User: The target is integration host factor from Paenibacillus.

Target sequence: MNKEQLIEEVYKSSGFSKKNSEKAVTQVLDSIFEALKQGKEVELVGFGKFNVRYRKARTGKSSKTGEKVSLPAGNIPVFTAGIALKEALN

Starting binder: SNEKFALAIVRVIIDSAADKADKKMSKKGAKKLKKQLKKLEKKFTKAVKKGDKKKINKYLDKILAVVDAIKDGDPDFNVNQ

Predicted starting complex, target first:
Amino acid sequence: MNKEQLIEEVYKSSGFSKKNSEKAVTQVLDSIFEALKQGKEVELVGFGKFNVRYRKARTGKSSKTGEKVSLPAGNIPVFTAGIALKEALN
Amino acid sequence: SNEKFALAIVRVIIDSAADKADKKMSKKGAKKLKKQLKKLEKKFTKAVKKGDKKKINKYLDKILAVVDAIKDGDPDFNVNQ
């Protein structure tokens, strides 16, 4: 499912107009993007949480050569599903 | 439910807009716009719970208009005018 298909599903289920479904989906994605860029969290009650986790520099091995490689430190985006979403899958 | 997720989407939009207002304008200007968003969220929530499609769109349009005013840095915007 791509963004346009998601907008269509929101249109079908939300009571939003087509125009407002597009604006709402775009605005929520932009809001999440900007919050993570600032190191902030976004929690969607009943769904899950978006945040940023710091990953330490580490040493790994090339699967091709077996040689040690340096994997630099950096920030990674993380989604953590809430309990309601996890239970809905089972 | 679909009701719960619709309310959560709007909540994220409003929280992001409130944060932006605090960064882009005076405390007084931000408070005026945030007060409008709070009232609109309450009306939007009632419309969603009733399944009133016309009012759902009316209040979503108004919420997004206040969000646009915040992006434009317009502390005197009044969605009811």

All structures and binding outcomes here come from computation, not measurement.

The first variant makes binder edits F44Y and N57T. F44, in helix 2, rests on target F16. N57, in helix 3, lies against target F16 and S17 and hydrogen-bonds to N20 and the backbone of G15 and S17. True or false: this favors binding relative to the start.

Expert: False; predicted binding is weaker, and the binder has no reliable placement. Threonine may be too short for asparagine's hydrogen bonds, though tyrosine's added hydroxyl could also matter.

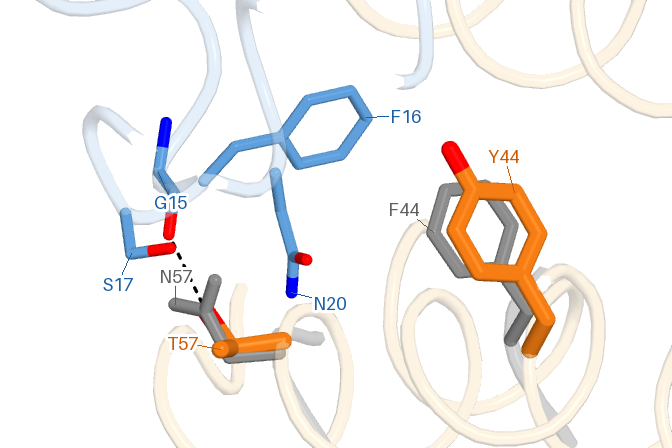
N57T and F44Y near target G15, F16, S17 and N20, with old side chains gray, new ones orange and target residues blue. In every panel, a dashed line is a polar contact in that particular model; the description keeps to bonds found in a majority of the models.

User: In helix 1, N2 grazes target S13 and I9 meets target V28. Do N2P and I9M make a better binder?

Expert: Yes, a far better one in the predictions. P2 settles against S13, and M9 reaches target F16 as well as V28. Flexible methionine plausibly bridges these hydrophobic residues, while proline may steady the helix's start. Both edits enter the running best.

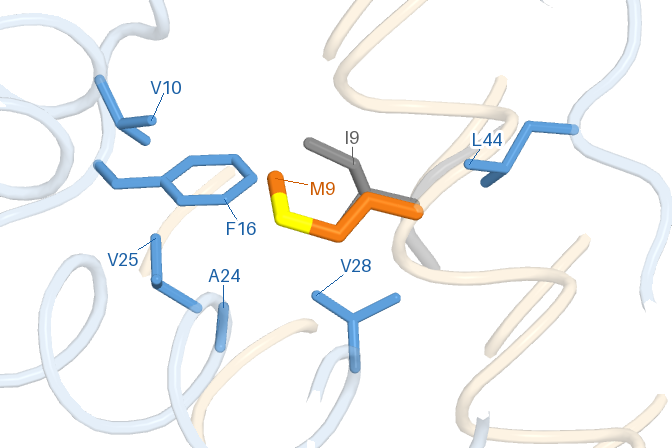
I9M among target V10, F16, A24, V25, V28 and L44.

User: D19, in helix 1, forms a salt bridge with target K40, and D61, in helix 3, hydrogen-bonds to target N20. What's the verdict on D19M with D61N?

Expert: Unfavorable, with much weaker predicted binding. M19 leans on K40 without pairing its charge, N61 hardly reaches N20, and binder P2 and V12 lose contact with target S13 and V28. Both carboxylates may be useful anchors.

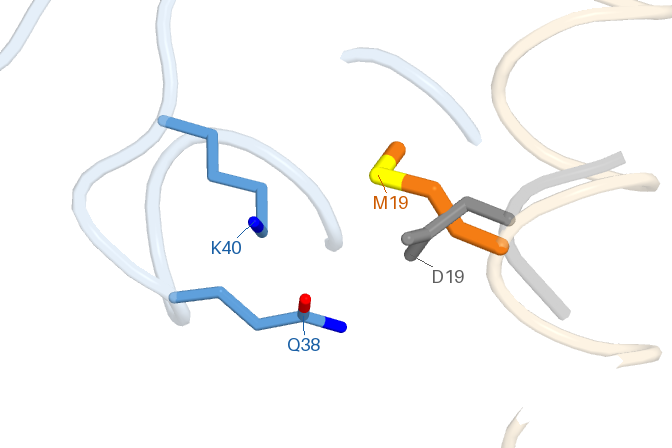
D19M beside target Q38 and K40.

User: P2 touches target S13, and nearby F5 touches target F47. True or false: P2I with F5M improves on the running best.

Expert: False; binding is expected to weaken. I2 keeps S13, but M5 only brushes target V45. Binder M9 also loses F16 and V12 loses V28, suggesting helix 1 sits less snugly.

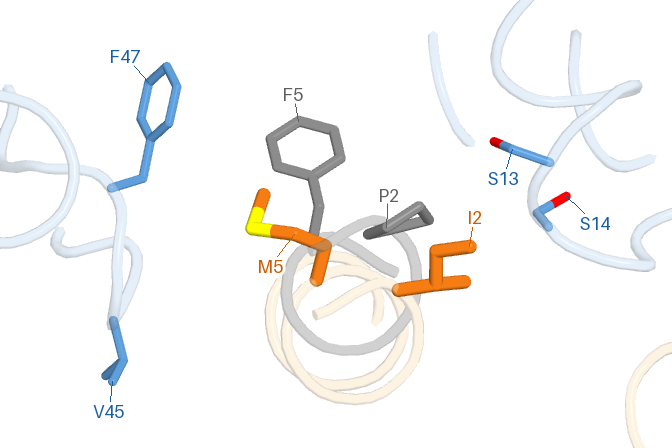
F5M and P2I near target S13, S14, V45 and F47.

User: Binder V10, in helix 1, skims target F16, while L60, in helix 3, presses on F16 and N20. Is the V10A, L60Y variant a better binder?

Expert: No, it is modelled as far poorer, with no dependable bound arrangement. Tyrosine may crowd leucine's site, and alanine may leave a gap.

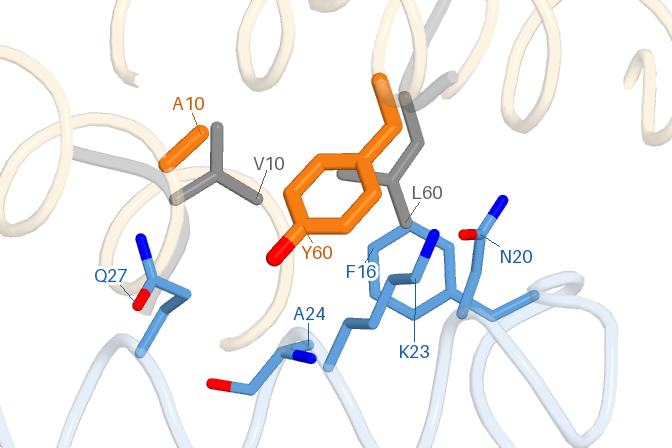
L60Y and V10A with target F16, N20, K23, A24 and Q27.

User: A8, in helix 1, contacts target L44, and L64, in helix 3, contacts target K23. What's the verdict on A8M with L64F?

Expert: Favorable: predicted binding improves. M8 stays on L44, and F64 spreads across target N20, K23 and A24. The ring's broader coverage may outweigh what is lost: binder F5 leaves target F47, and V12 leaves V42 and L44. Both edits carry forward, their separate shares unknown.

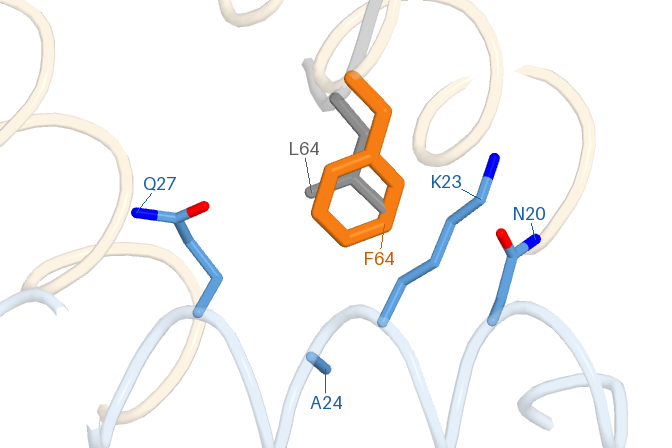
L64F against target N20, K23, A24 and Q27.

User: Neither D22, in helix 1, nor D72, in helix 3, steadily touches the target. True or false: D22V with D72K favors binding.

Expert: False; computed binding is about the same. The replacements make no lasting contact either, probably why the charge change matters little. The running best stands.

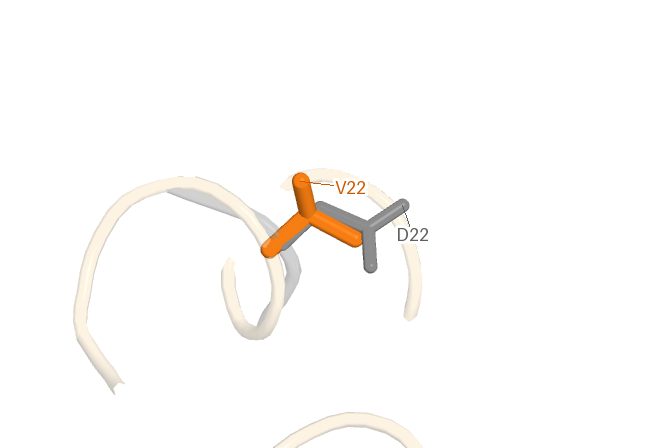
D22V, with no target residue close enough to draw.

User: In helix 1, L7 has no stable target contact, while binder K23 hydrogen-bonds to target Q38 near the like-charged K40. Do L7I and K23R beat the running best?

Expert: No, they are predicted to be on par, so neither is kept. I7 stays clear of the target. R23 remains near K40 without the Q38 bond, suggesting that bond contributes little.

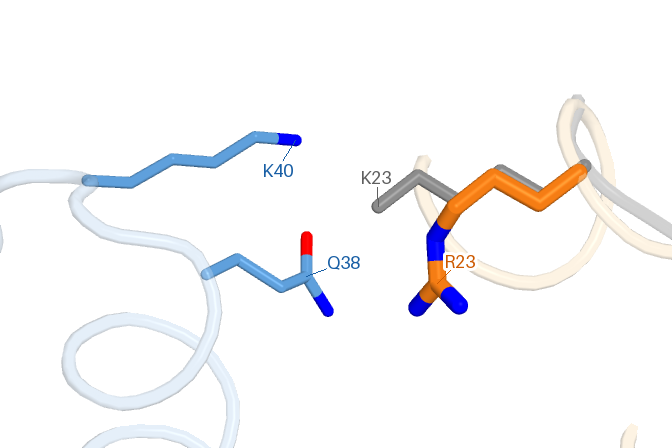
K23R near target Q38 and K40.

User: In helix 3, K53 lies on target G15, and N57 bonds to G15, S17 and N20. What's the verdict on K53Y with N57Y?

Expert: Strongly unfavorable in the predictions, which cannot place the binder with confidence. Two bulky rings probably fit poorly against this loop, and tyrosine is unlikely to reproduce asparagine's backbone bonds.

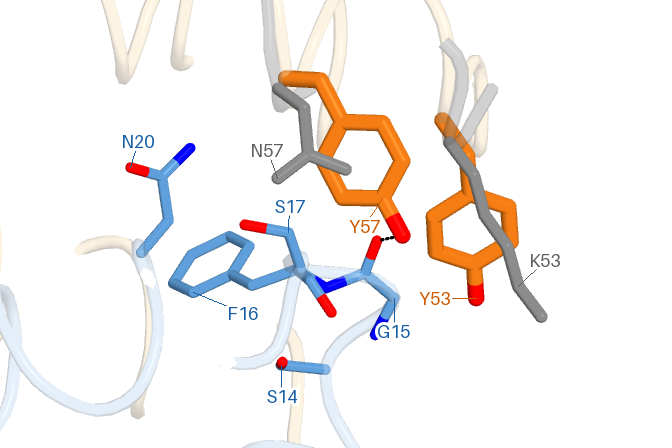
N57Y and K53Y by target S14, G15, F16, S17 and N20.

User: Binder S16, in helix 1, hydrogen-bonds to target S31, and F64 covers target N20, K23 and A24. True or false: S16A with F64K favors binding.

Expert: False; predicted binding falls sharply, and the docking becomes uncertain. Alanine lacks the bonding hydroxyl, and lysine would bring positive charge beside target K23. Either could be responsible.

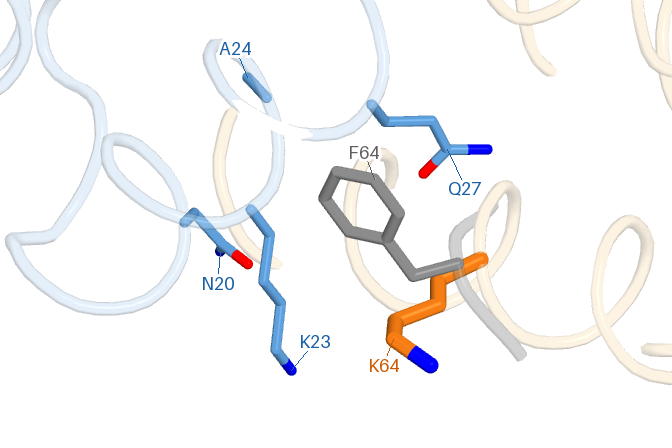
F64K with target N20, K23, A24 and Q27.

User: P2 sits against target S13, and F44 against target F16. Is the P2F, F44M variant a better binder?

Expert: No, it is expected to be poorer. F2 and M44 keep the same partners, so the contacts don't explain the decline.

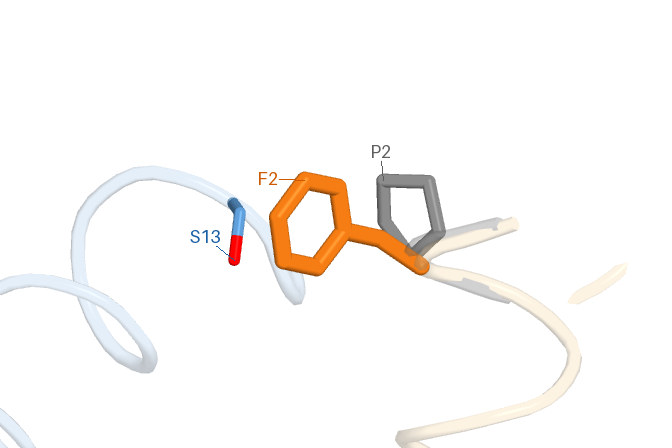
P2F beside target S13.

User: I13, in helix 1, nestles against target A24, Q27 and V28, and F64 shares A24. What's the verdict on I13S with F64A?

Expert: Unfavorable, with much weaker modelled binding. Binder S13 only grazes target Q27, V28 and S31, and A64 scarcely meets K23. M9 shifts from F16 toward A24 and V25, and binder K71 loses its hydrogen bond to Q27. Shrinking both side chains likely leaves the target's helix poorly covered.

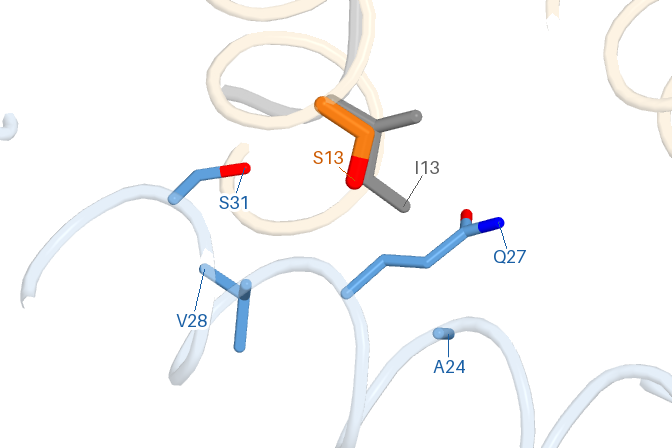
I13S near target A24, Q27, V28 and S31.

User: L60 and F64 flank target N20, also touching F16 and K23 respectively. True or false: L60H with F64W favors binding.

Expert: False; the prediction is far worse, with no trustworthy binding geometry. Histidine may be too polar beside F16, or tryptophan too large for phenylalanine's place.

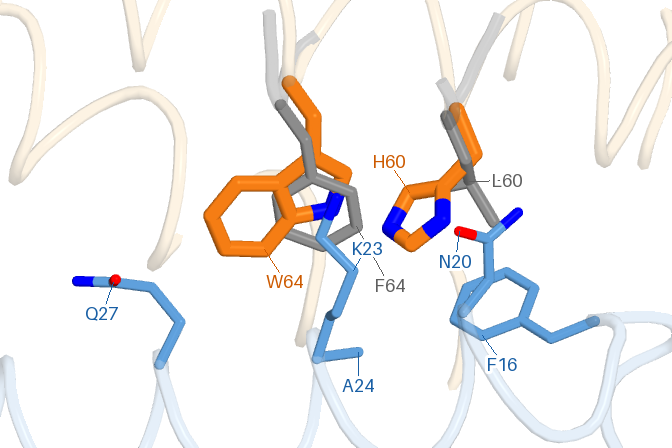
F64W and L60H with target F16, N20, K23, A24 and Q27.

User: V12, in helix 1, contacts target V28, and V67, in helix 3, just reaches target Q27. Do V12L and V67A make a better binder?

Expert: No, predicted binding is comparable, and the running best stays. L12 adds target S31, I32, V42 and L44, but A67 loses touch, binder S16 no longer nestles against S31, and K71's bond to Q27 disappears. Gains and losses may cancel.

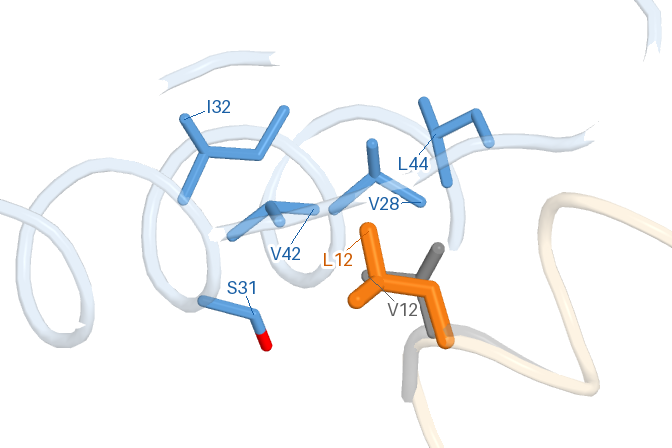
V12L among target V28, S31, I32, V42 and L44.

User: D19 pairs with target K40, and N57 bonds to target G15, S17 and N20. What's the verdict on D19L with N57F?

Expert: Unfavorable: computed binding drops steeply, and no convincing complex emerges. Neither hydrophobic side chain can make those polar interactions, so two anchors probably go at once.

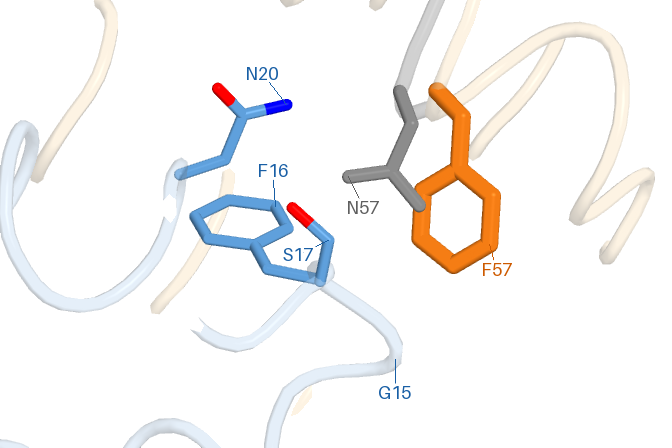
N57F by target G15, F16, S17 and N20.

User: I13 touches target A24, Q27 and V28, and D61 bonds to target N20. True or false: I13L with D61Q favors binding.

Expert: False; binding is predicted to weaken. L13 misses A24 and Q61 barely meets N20. Binder D68 gains a salt bridge to target K23 and F64 reaches Q27, but the N57 bond to S17's side chain and the K71 bond to Q27 go. Exact shape and reach seem to matter.

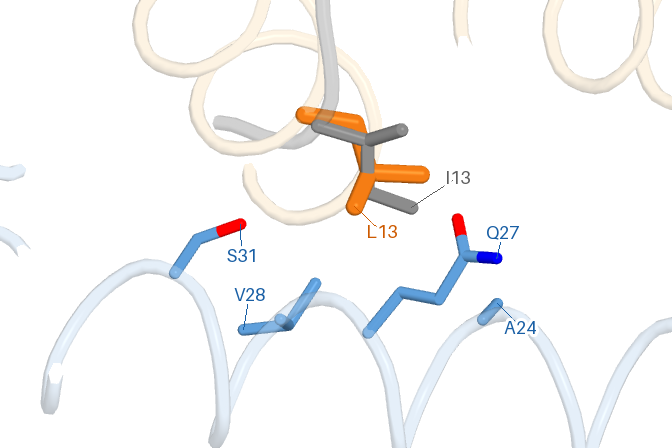
I13L near target A24, Q27, V28 and S31.

User: M9 spans target V10, F16 and V28, one helical turn from I13 on target A24, Q27 and V28. Is the M9F, I13Y variant a better binder?

Expert: No, it is modelled as much poorer. F9 touches F16, A24 and V28, but Y13 keeps only Q27. Binder S16 loses its bond to S31, and F64 loses A24. Two rings may overfill this patch.

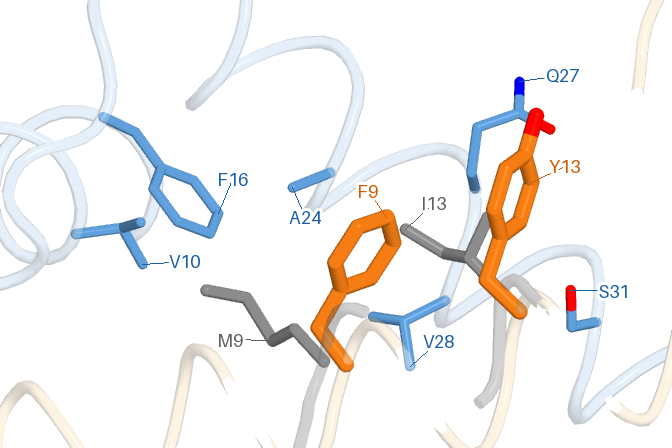
M9F and I13Y with target V10, F16, A24, Q27, V28 and S31.

User: A6, in helix 1, and I56, in helix 3, both contact target F16. What's the verdict on A6D with I56L?

Expert: Neutral; expected binding is essentially unchanged, so neither is kept. Both still touch F16 and L56 adds G15, while P2 leaves S13 and N57 loses a bond to S17. These positions appear fairly tolerant.

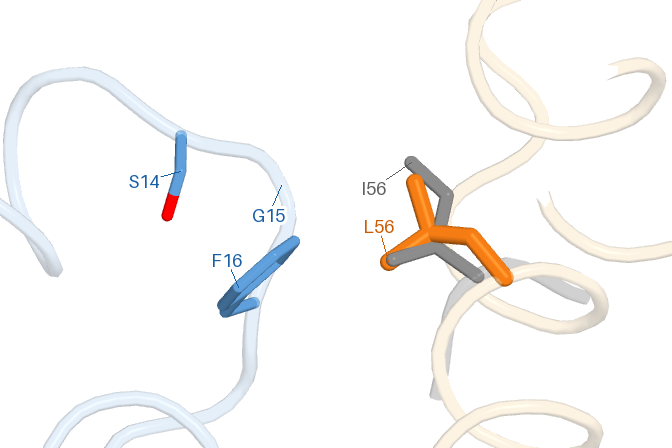
I56L beside target S14, G15 and F16.

User: Which design is best overall, and what does this target want?

Expert: The best carries N2P, A8M, I9M and L64F. It is predicted to bind far better than the start, with a confidently modelled interface.

Final sequence: SPEKFALMMVRVIIDSAADKADKKMSKKGAKKLKKQLKKLEKKFTKAVKKGDKKKINKYLDKIFAVVDAIKDGDPDFNVNQ

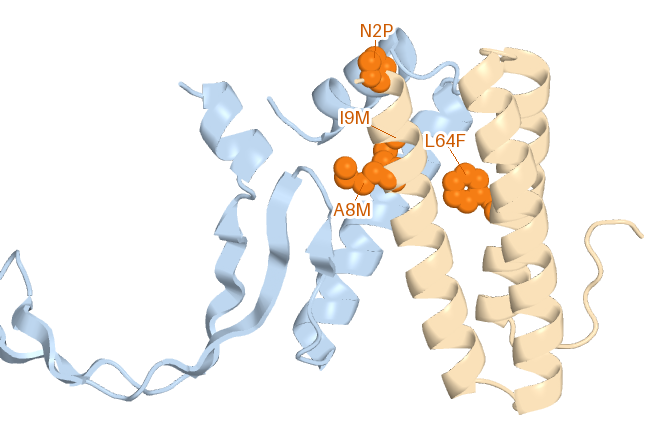
The final complex, with the target pale blue, the binder pale orange and side chains changed from the start as orange spheres.

The predictions favor well-fitted hydrophobic cover over target F16, A24 and V28: flexible M9, branched I13, aliphatic L60 and aromatic F44 and F64, with P2 and M8 at the margins. Around this they favor short polar partners: binder N57 for the target's G15 to S17 loop, D61 for N20, S16 for S31 and D19 for K40.

They disfavor variants that replace those polar groups, put rings at binder positions 13, 57 or 60, or make position 64 tiny, positive or oversized. Because edits come in pairs, each single-position preference is an inference.